# Tuning a minibinder against UPF0213 protein OB0043

The target is UPF0213 protein OB0043.

Target sequence: MDEQHYVYILRCRDQSLYTGYTNNLEHRLQMHETGKGAKYTRGRGPFEVLYVKKFINKSEAMQEEYRIKQLPRFEKLKLIEFQEQE

Starting binder sequence: GLEEITQEFVDMFWAAVDRMREMARQGATPEQLARYAEEQRARFARALPGGLRRLAASGGTPEELAYLRSAVEYFMAALRGRAERLIRRILQ

Every structure and change in binding described here is computed, not measured.

## 1. Positions 21 and 71

Problem: Binder R21 forms a salt bridge with target E48 near target R11, and binder A71 rests against target F74. Would R to K at position 21 plus A to R at position 71 beat the starting design?

Solution: Probably not. Predicted binding is weaker, and the complex cannot be modelled reliably. A long, charged arginine may not fit where alanine meets the ring, though this variant does not separate the mutations.

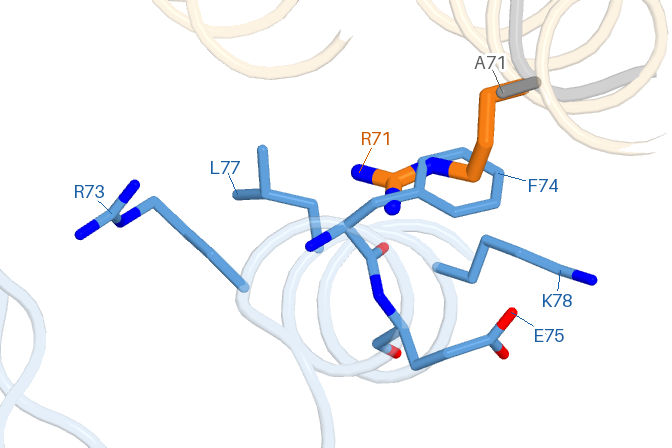
A to R at position 71, overlaid on the earlier pose, with the old side chain gray, the new one orange and target R73, F74, E75, L77 and K78 blue. Dashes in these pictures mark polar contacts in a single prediction; the text follows the consensus of the predictions, so the two can differ.

## 2. Positions 21 and 67

Problem: Binder R21 pairs with target E48, while binder Y67 lies against target F74 and hydrogen-bonds to target E75. What should we expect from R to K at position 21 with Y to R at position 67?

Solution: Probably diminished binding, with no trustworthy structure to inspect. Losing an aromatic partner for target F74 is one possible cause.

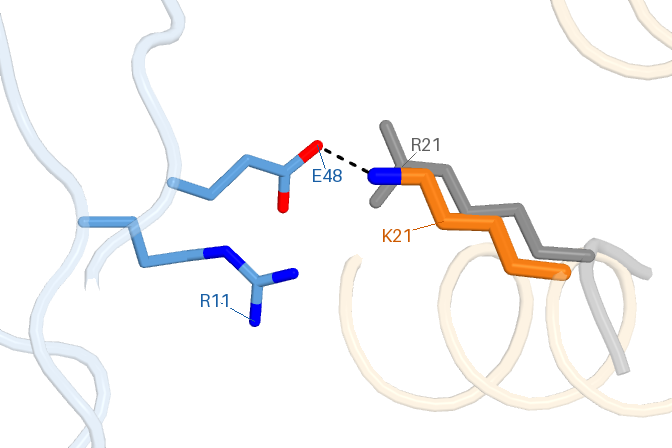
R to K at position 21, with target R11 and E48.

## 3. Position 82

Problem: Binder R82, in helix 3, makes a salt bridge with target E81 and touches target E84. Is R to P at position 82 better, worse or a tie?

Solution: Worse, by prediction, and the binder's placement is uncertain. Proline cannot form the salt bridge and, lacking a backbone NH, probably disturbs the helix too.

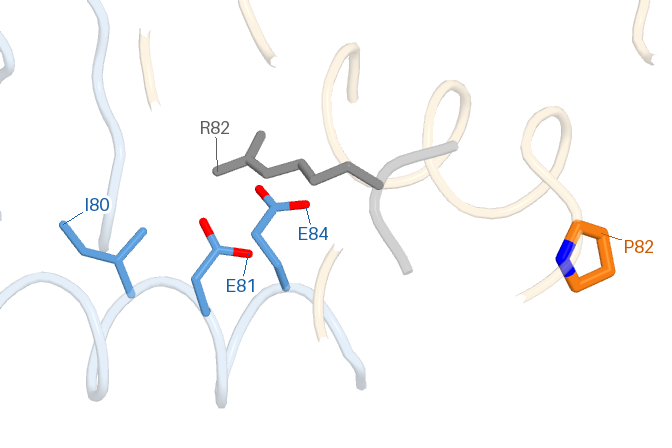
R to P at position 82, overlaid on the earlier pose, with target I80, E81 and E84.

## 4. Positions 7 and 75

Problem: Binder Q7 hydrogen-bonds to target R73, and binder F75 nestles against target F74 and L77. Could Q to A at position 7 with F to Y at position 75 boost binding?

Solution: No, predicted binding falls, and no dependable pose emerges. Alanine gives up a hydrogen bond, while tyrosine brings a hydroxyl to a greasy patch. Either could be responsible.

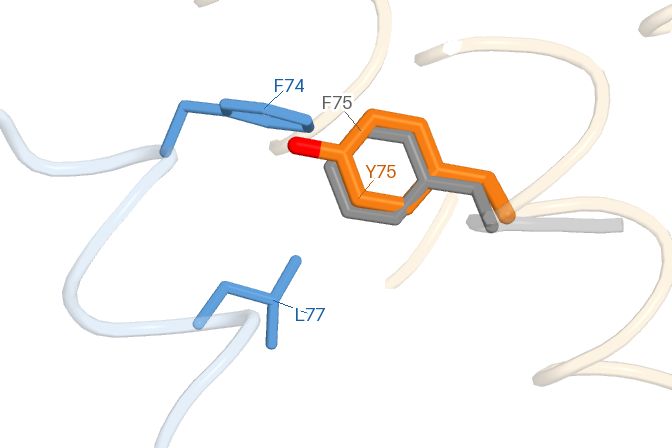
F to Y at position 75, with target F74 and L77.

## 5. Position 7

Problem: Binder Q7 meets target R73 with a neutral amide. If built, would a variant with Q to D at position 7 beat the starting design?

Solution: Most likely yes, by a large predicted margin, and it becomes the best design so far. Binder D7 and D11 both gain salt bridges to target R73, suggesting that this arginine favors acidic partners. Binder V10 also reaches target F74 and binder W14 reaches target I80, although binder Y74 loses its hydrogen bond to the backbone of target K78.

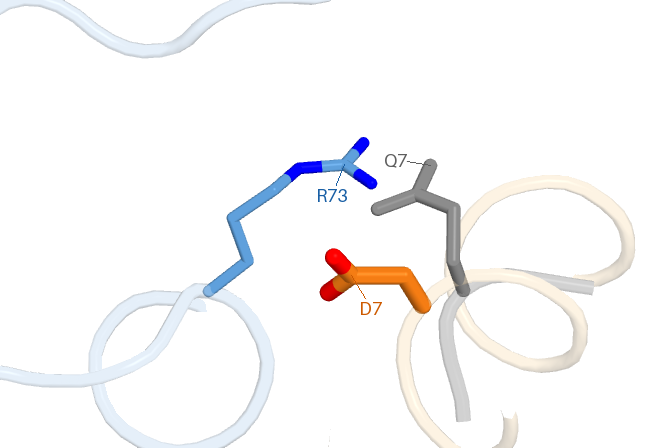
Q to D at position 7, with target R73.

## 6. Positions 14 and 18

Problem: Binder W14 covers target R11, L50 and I80, and binder D18 forms a salt bridge with that arginine. What is the expected result of W to T at position 14 with D to E at position 18?

Solution: Probably weaker binding. Binder E18 keeps the bridge, but T14 only grazes target R11, Q15 and L77, and binder F13 and A78 lose some packing. The missing ring is a plausible cause, though neither mutation is tested alone.

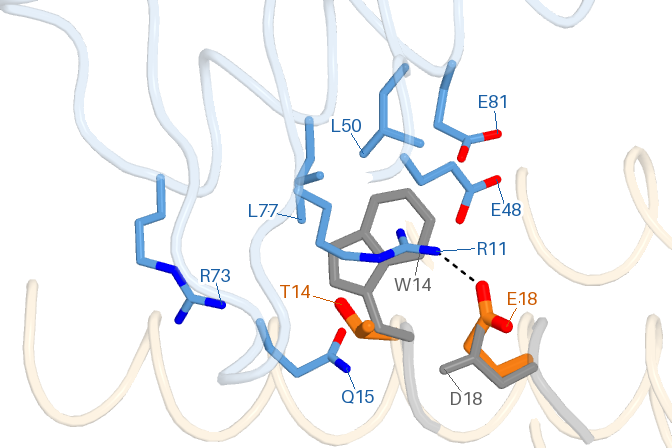
W to T at position 14 and D to E at position 18, with target residues including R11, Q15, L50 and L77.

## 7. Positions 18 and 75

Problem: Binder D18 pairs with target R11 near the like-charged target E48, and binder F75 touches target F74 and L77. Is D to H at position 18 with F to L at position 75 better, worse or a tie?

Solution: Better, in the prediction, and both mutations carry forward. Binder H18 hydrogen-bonds to target R11 and Q15, L75 keeps its hydrophobic partners, and binder T6 gains contact with target F74. Leucine may fit more comfortably, but this variant cannot assign the credit.

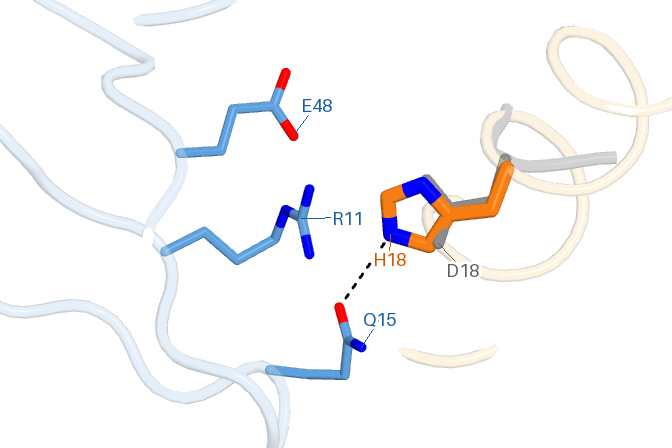
D to H at position 18, with target R11, Q15 and E48.

## 8. Positions 54 and 78

Problem: Binder R54, in helix 2, has no lasting target contact, while binder A78 touches target E81. Could R to P at position 54 with A to M at position 78 strengthen binding?

Solution: No, it is predicted to weaken. Binder M78 reaches target L77 as well as E81, but binder V10, F13 and W14 lose contact with target L77, E81 and I80, respectively. Methionine may crowd the interface, or proline may distort the supporting helix.

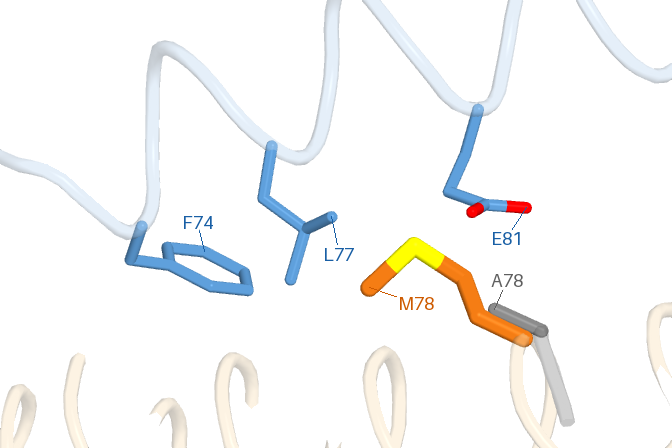
A to M at position 78, with target F74, L77 and E81.

## 9. Position 10

Problem: Binder V10 sits against target F74 and L77. Would V to E at position 10 beat the best design so far?

Solution: Probably not; it is predicted to fall far short, with no reliable pose. Burying a charge against these hydrophobic side chains is the likely cost.

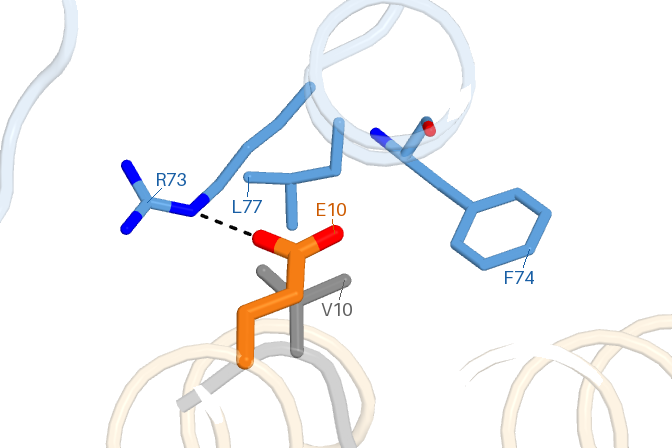
V to E at position 10, with target R73, F74 and L77.

## 10. Positions 10 and 47

Problem: Binder V10 touches target F74 and L77, whereas binder A47 makes no consistent contact. What should we expect from V to E at position 10 with A to E at position 47?

Solution: Much weaker predicted binding, and again an uncertain structure. The mutation at position 10 does this alone, and the one in helix 2 offers no apparent rescue.

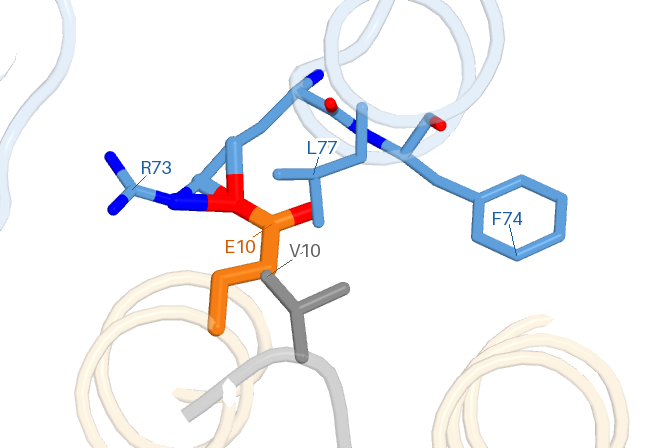
V to E at position 10, beside target R73, F74 and L77.

## 11. Positions 74 and 75

Problem: Binder Y74 contacts target F74, K78 and E81, and binder L75 contacts target F74 and L77. Is Y to F at position 74 with L to M at position 75 better, worse or a tie?

Solution: A predicted tie, so neither is kept. The new phenylalanine also reaches target L77 and F82, and methionine keeps leucine's partners. Binder D7 loses its salt bridge to target R73, so gains and losses may cancel.

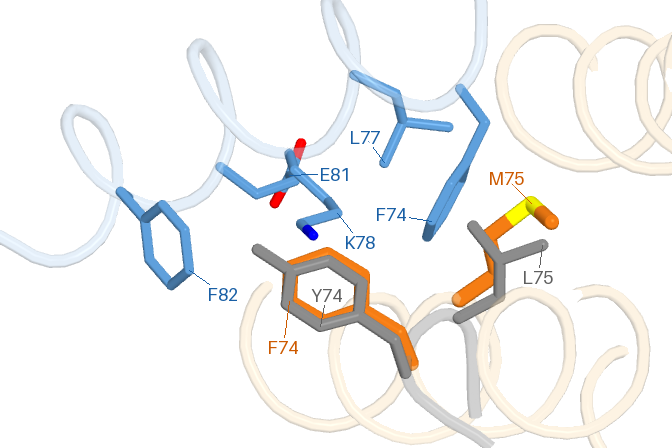
Y to F at position 74 and L to M at position 75, with target F74, L77, K78, E81 and F82.

## 12. Position 74

Problem: Binder Y74 lies across target F74, K78 and E81. Could Y to F at position 74 boost binding by itself?

Solution: No, predicted binding stays level, and the variant is set aside. The ring adds contacts with target L77 and F82 to no clear benefit. The hydroxyl appears dispensable.

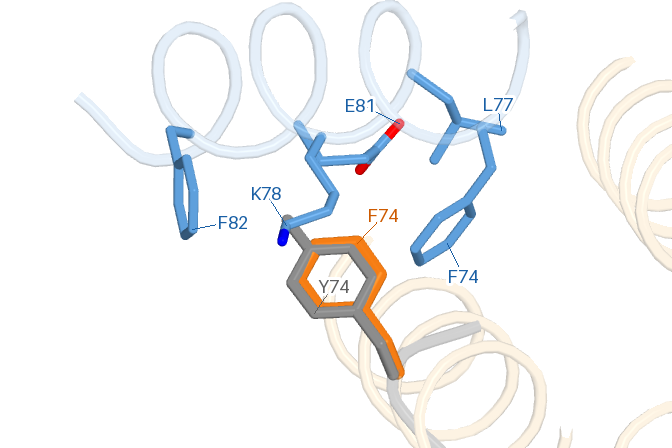
Y to F at position 74, with target F74, L77, K78, E81 and F82.

## 13. Positions 14 and 74

Problem: Binder W14 touches target L50, L77 and I80, and binder Y74 touches target F74, K78 and E81. Would W to F at position 14 with Y to F at position 74 beat the best design so far?

Solution: Probably not; they are predicted to be even. Binder F14 keeps target L50 and L77 and trades I80 for R11 and L17, while binder F74 again adds target L77 and F82. A smaller aromatic ring seems sufficient at position 14.

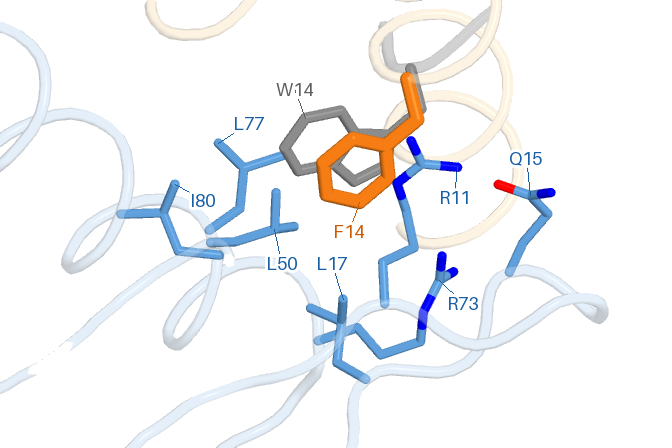
W to F at position 14, with target residues including R11, L17, L50, L77 and I80.

## 14. Position 75

Problem: Binder L75 rests on target F74 and L77. What is the expected outcome of L to M at position 75 alone?

Solution: Probably unchanged binding, so leucine stays. Methionine touches the same residues and seems an adequate hydrophobic substitute. Extra packing by binder V10, W14 and Y74 may offset the lost salt bridge between binder D7 and target R73.

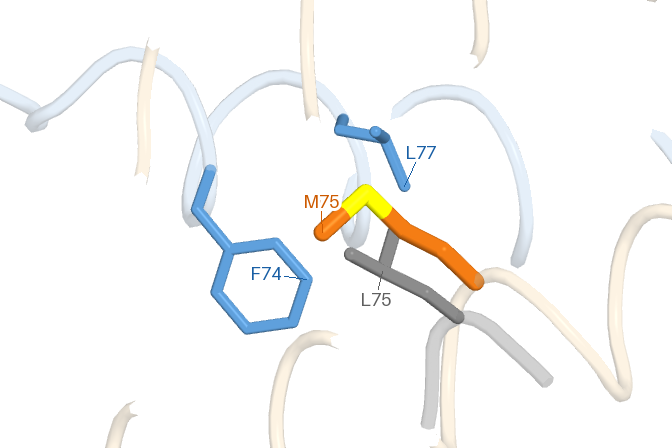
L to M at position 75, with target F74 and L77.

## 15. Positions 6 and 7

Problem: Binder T6 touches target F74, and binder D7 pairs with target R73. Is T to W at position 6 with D to E at position 7 better, worse or a tie?

Solution: Far worse, by prediction, with no convincing placement of the binder. Tryptophan may be too bulky, or the longer acid may misplace its charge. The two effects cannot be separated here.

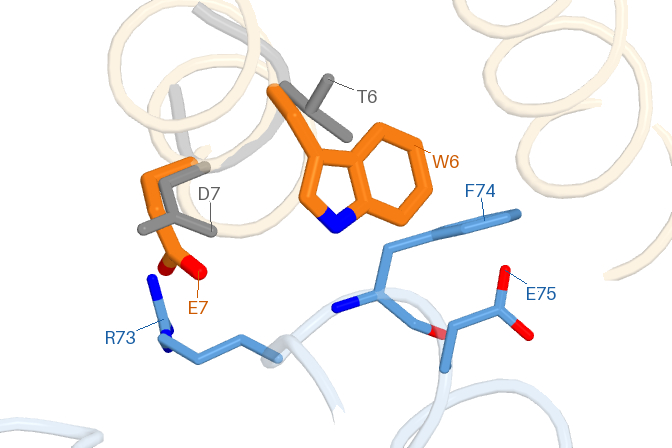
T to W at position 6 and D to E at position 7, overlaid on the earlier pose, with target R73, F74 and E75.

## 16. Position 21

Problem: Binder R21 bridges to target E48 but sits near the positive target R11. Could R to K at position 21 improve binding alone?

Solution: No, binding is expected to hold steady, and arginine stays. Lysine keeps the salt bridge without the close approach to target R11, so either positive residue seems to serve. This points to the mutations at positions 71 and 67 as the likely trouble in variants 1 and 2.

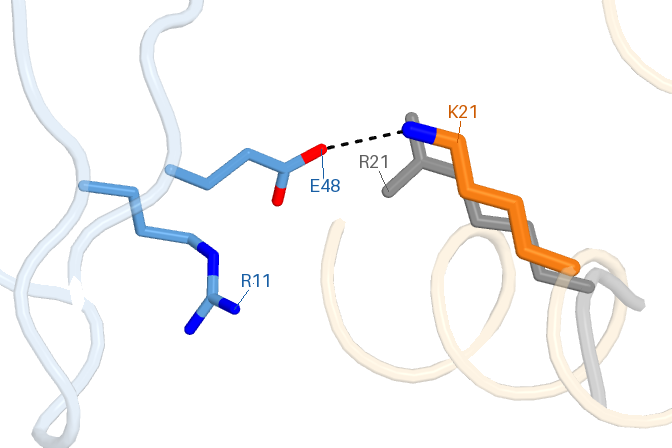
R to K at position 21, beside target R11 and E48.

## 17. Positions 21 and 44

Problem: Binder R21 pairs with target E48, while binder F44, in helix 2, has no persistent target contact. Would R to K at position 21 with F to H at position 44 beat the best design so far?

Solution: Probably not; the prediction is a draw. Lysine preserves the bridge, and histidine does not engage the target, which may explain why little changes.

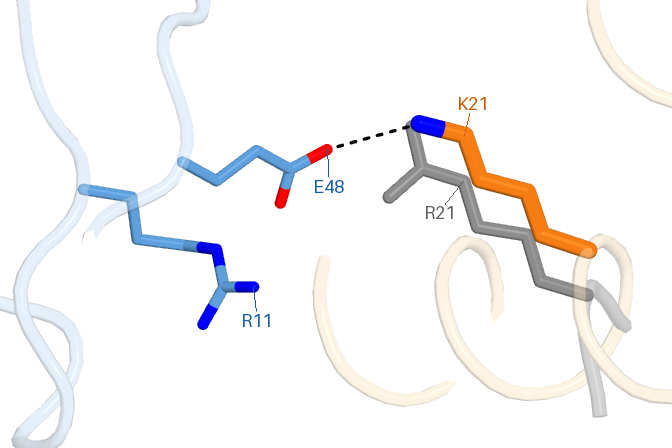
R to K at position 21, with target R11 and E48.

## 18. Positions 18 and 74

Problem: Binder H18 hydrogen-bonds to target R11 and Q15, and binder Y74 contacts target F74, K78 and E81. What should we expect from H to D at position 18 with Y to F at position 74?

Solution: Improved predicted binding, and both mutations carry forward. Binder D18 restores the salt bridge to target R11, binder W14 regains contact with that arginine, and binder F74 adds target L77 and F82. Since the phenylalanine alone ties, the aspartate probably drives the gain, perhaps in concert with it. That also suggests leucine was the useful mutation in variant 7.

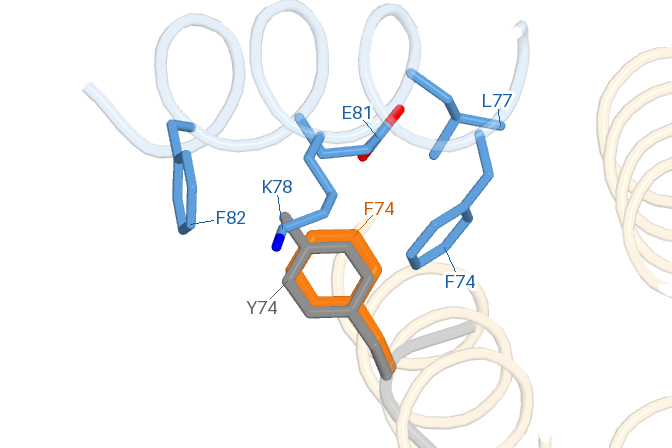
Y to F at position 74, beside target F74, L77, K78, E81 and F82.

## 19. Position 14

Problem: Binder W14 now spans target R11, L50, L77 and I80. Is W to Y at position 14 better, worse or a tie?

Solution: A predicted tie, so tryptophan stays. Tyrosine loses target I80 but keeps the other partners, again suggesting that several aromatic rings suit this site.

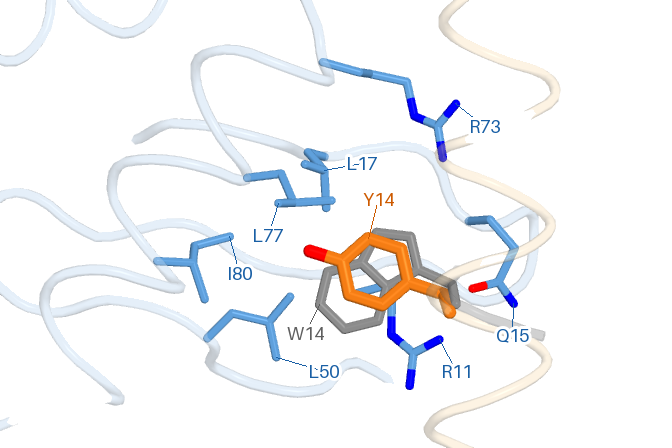
W to Y at position 14, with target residues including R11, L50, L77 and I80.

## What this target wants

The best design overall is variant 18, predicted to bind far better than the start. It carries Q to D at position 7, Y to F at position 74 and F to L at position 75.

Final binder sequence: GLEEITDEFVDMFWAAVDRMREMARQGATPEQLARYAEEQRARFARALPGGLRRLAASGGTPEELAYLRSAVEFLMAALRGRAERLIRRILQ

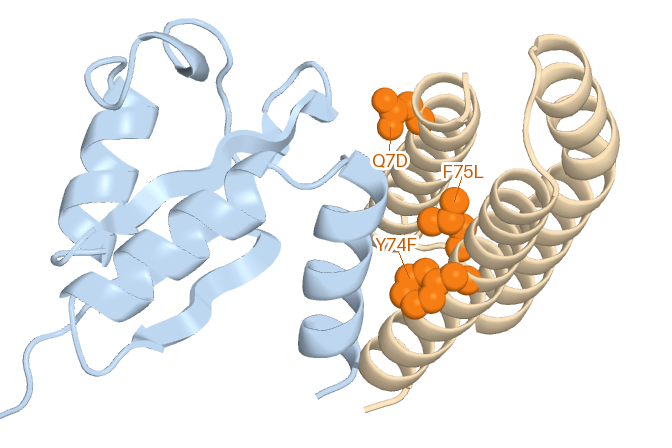
The final complex, with the target pale blue, the binder pale orange and side chains that differ from the start as orange spheres.

The predictions favor a binder whose helices 1 and 3 surround target F74 and L77 with hydrophobic side chains. On the binder, that means valine at position 10, leucine or methionine at 75, phenylalanine or tyrosine at 74, and an aromatic ring at 14 that also reaches target L50. Binder T6, Y67 and A71 complete the packing around target F74.

Around this patch, they favor complementary charges: binder D7 and D11 for target R73, binder D18 for target R11, arginine or lysine at 21 for target E48, and binder R82 and R85 for target E81 and E84. Aspartate at 7 gives the clearest predicted gain from a single mutation.

They argue most directly against glutamate at binder position 10 and proline at 82. Paired mutations also suggest, less firmly, avoiding bulky residues at 6, 71 and 78, loss of the rings at 14 and 67, and proline in helix 2.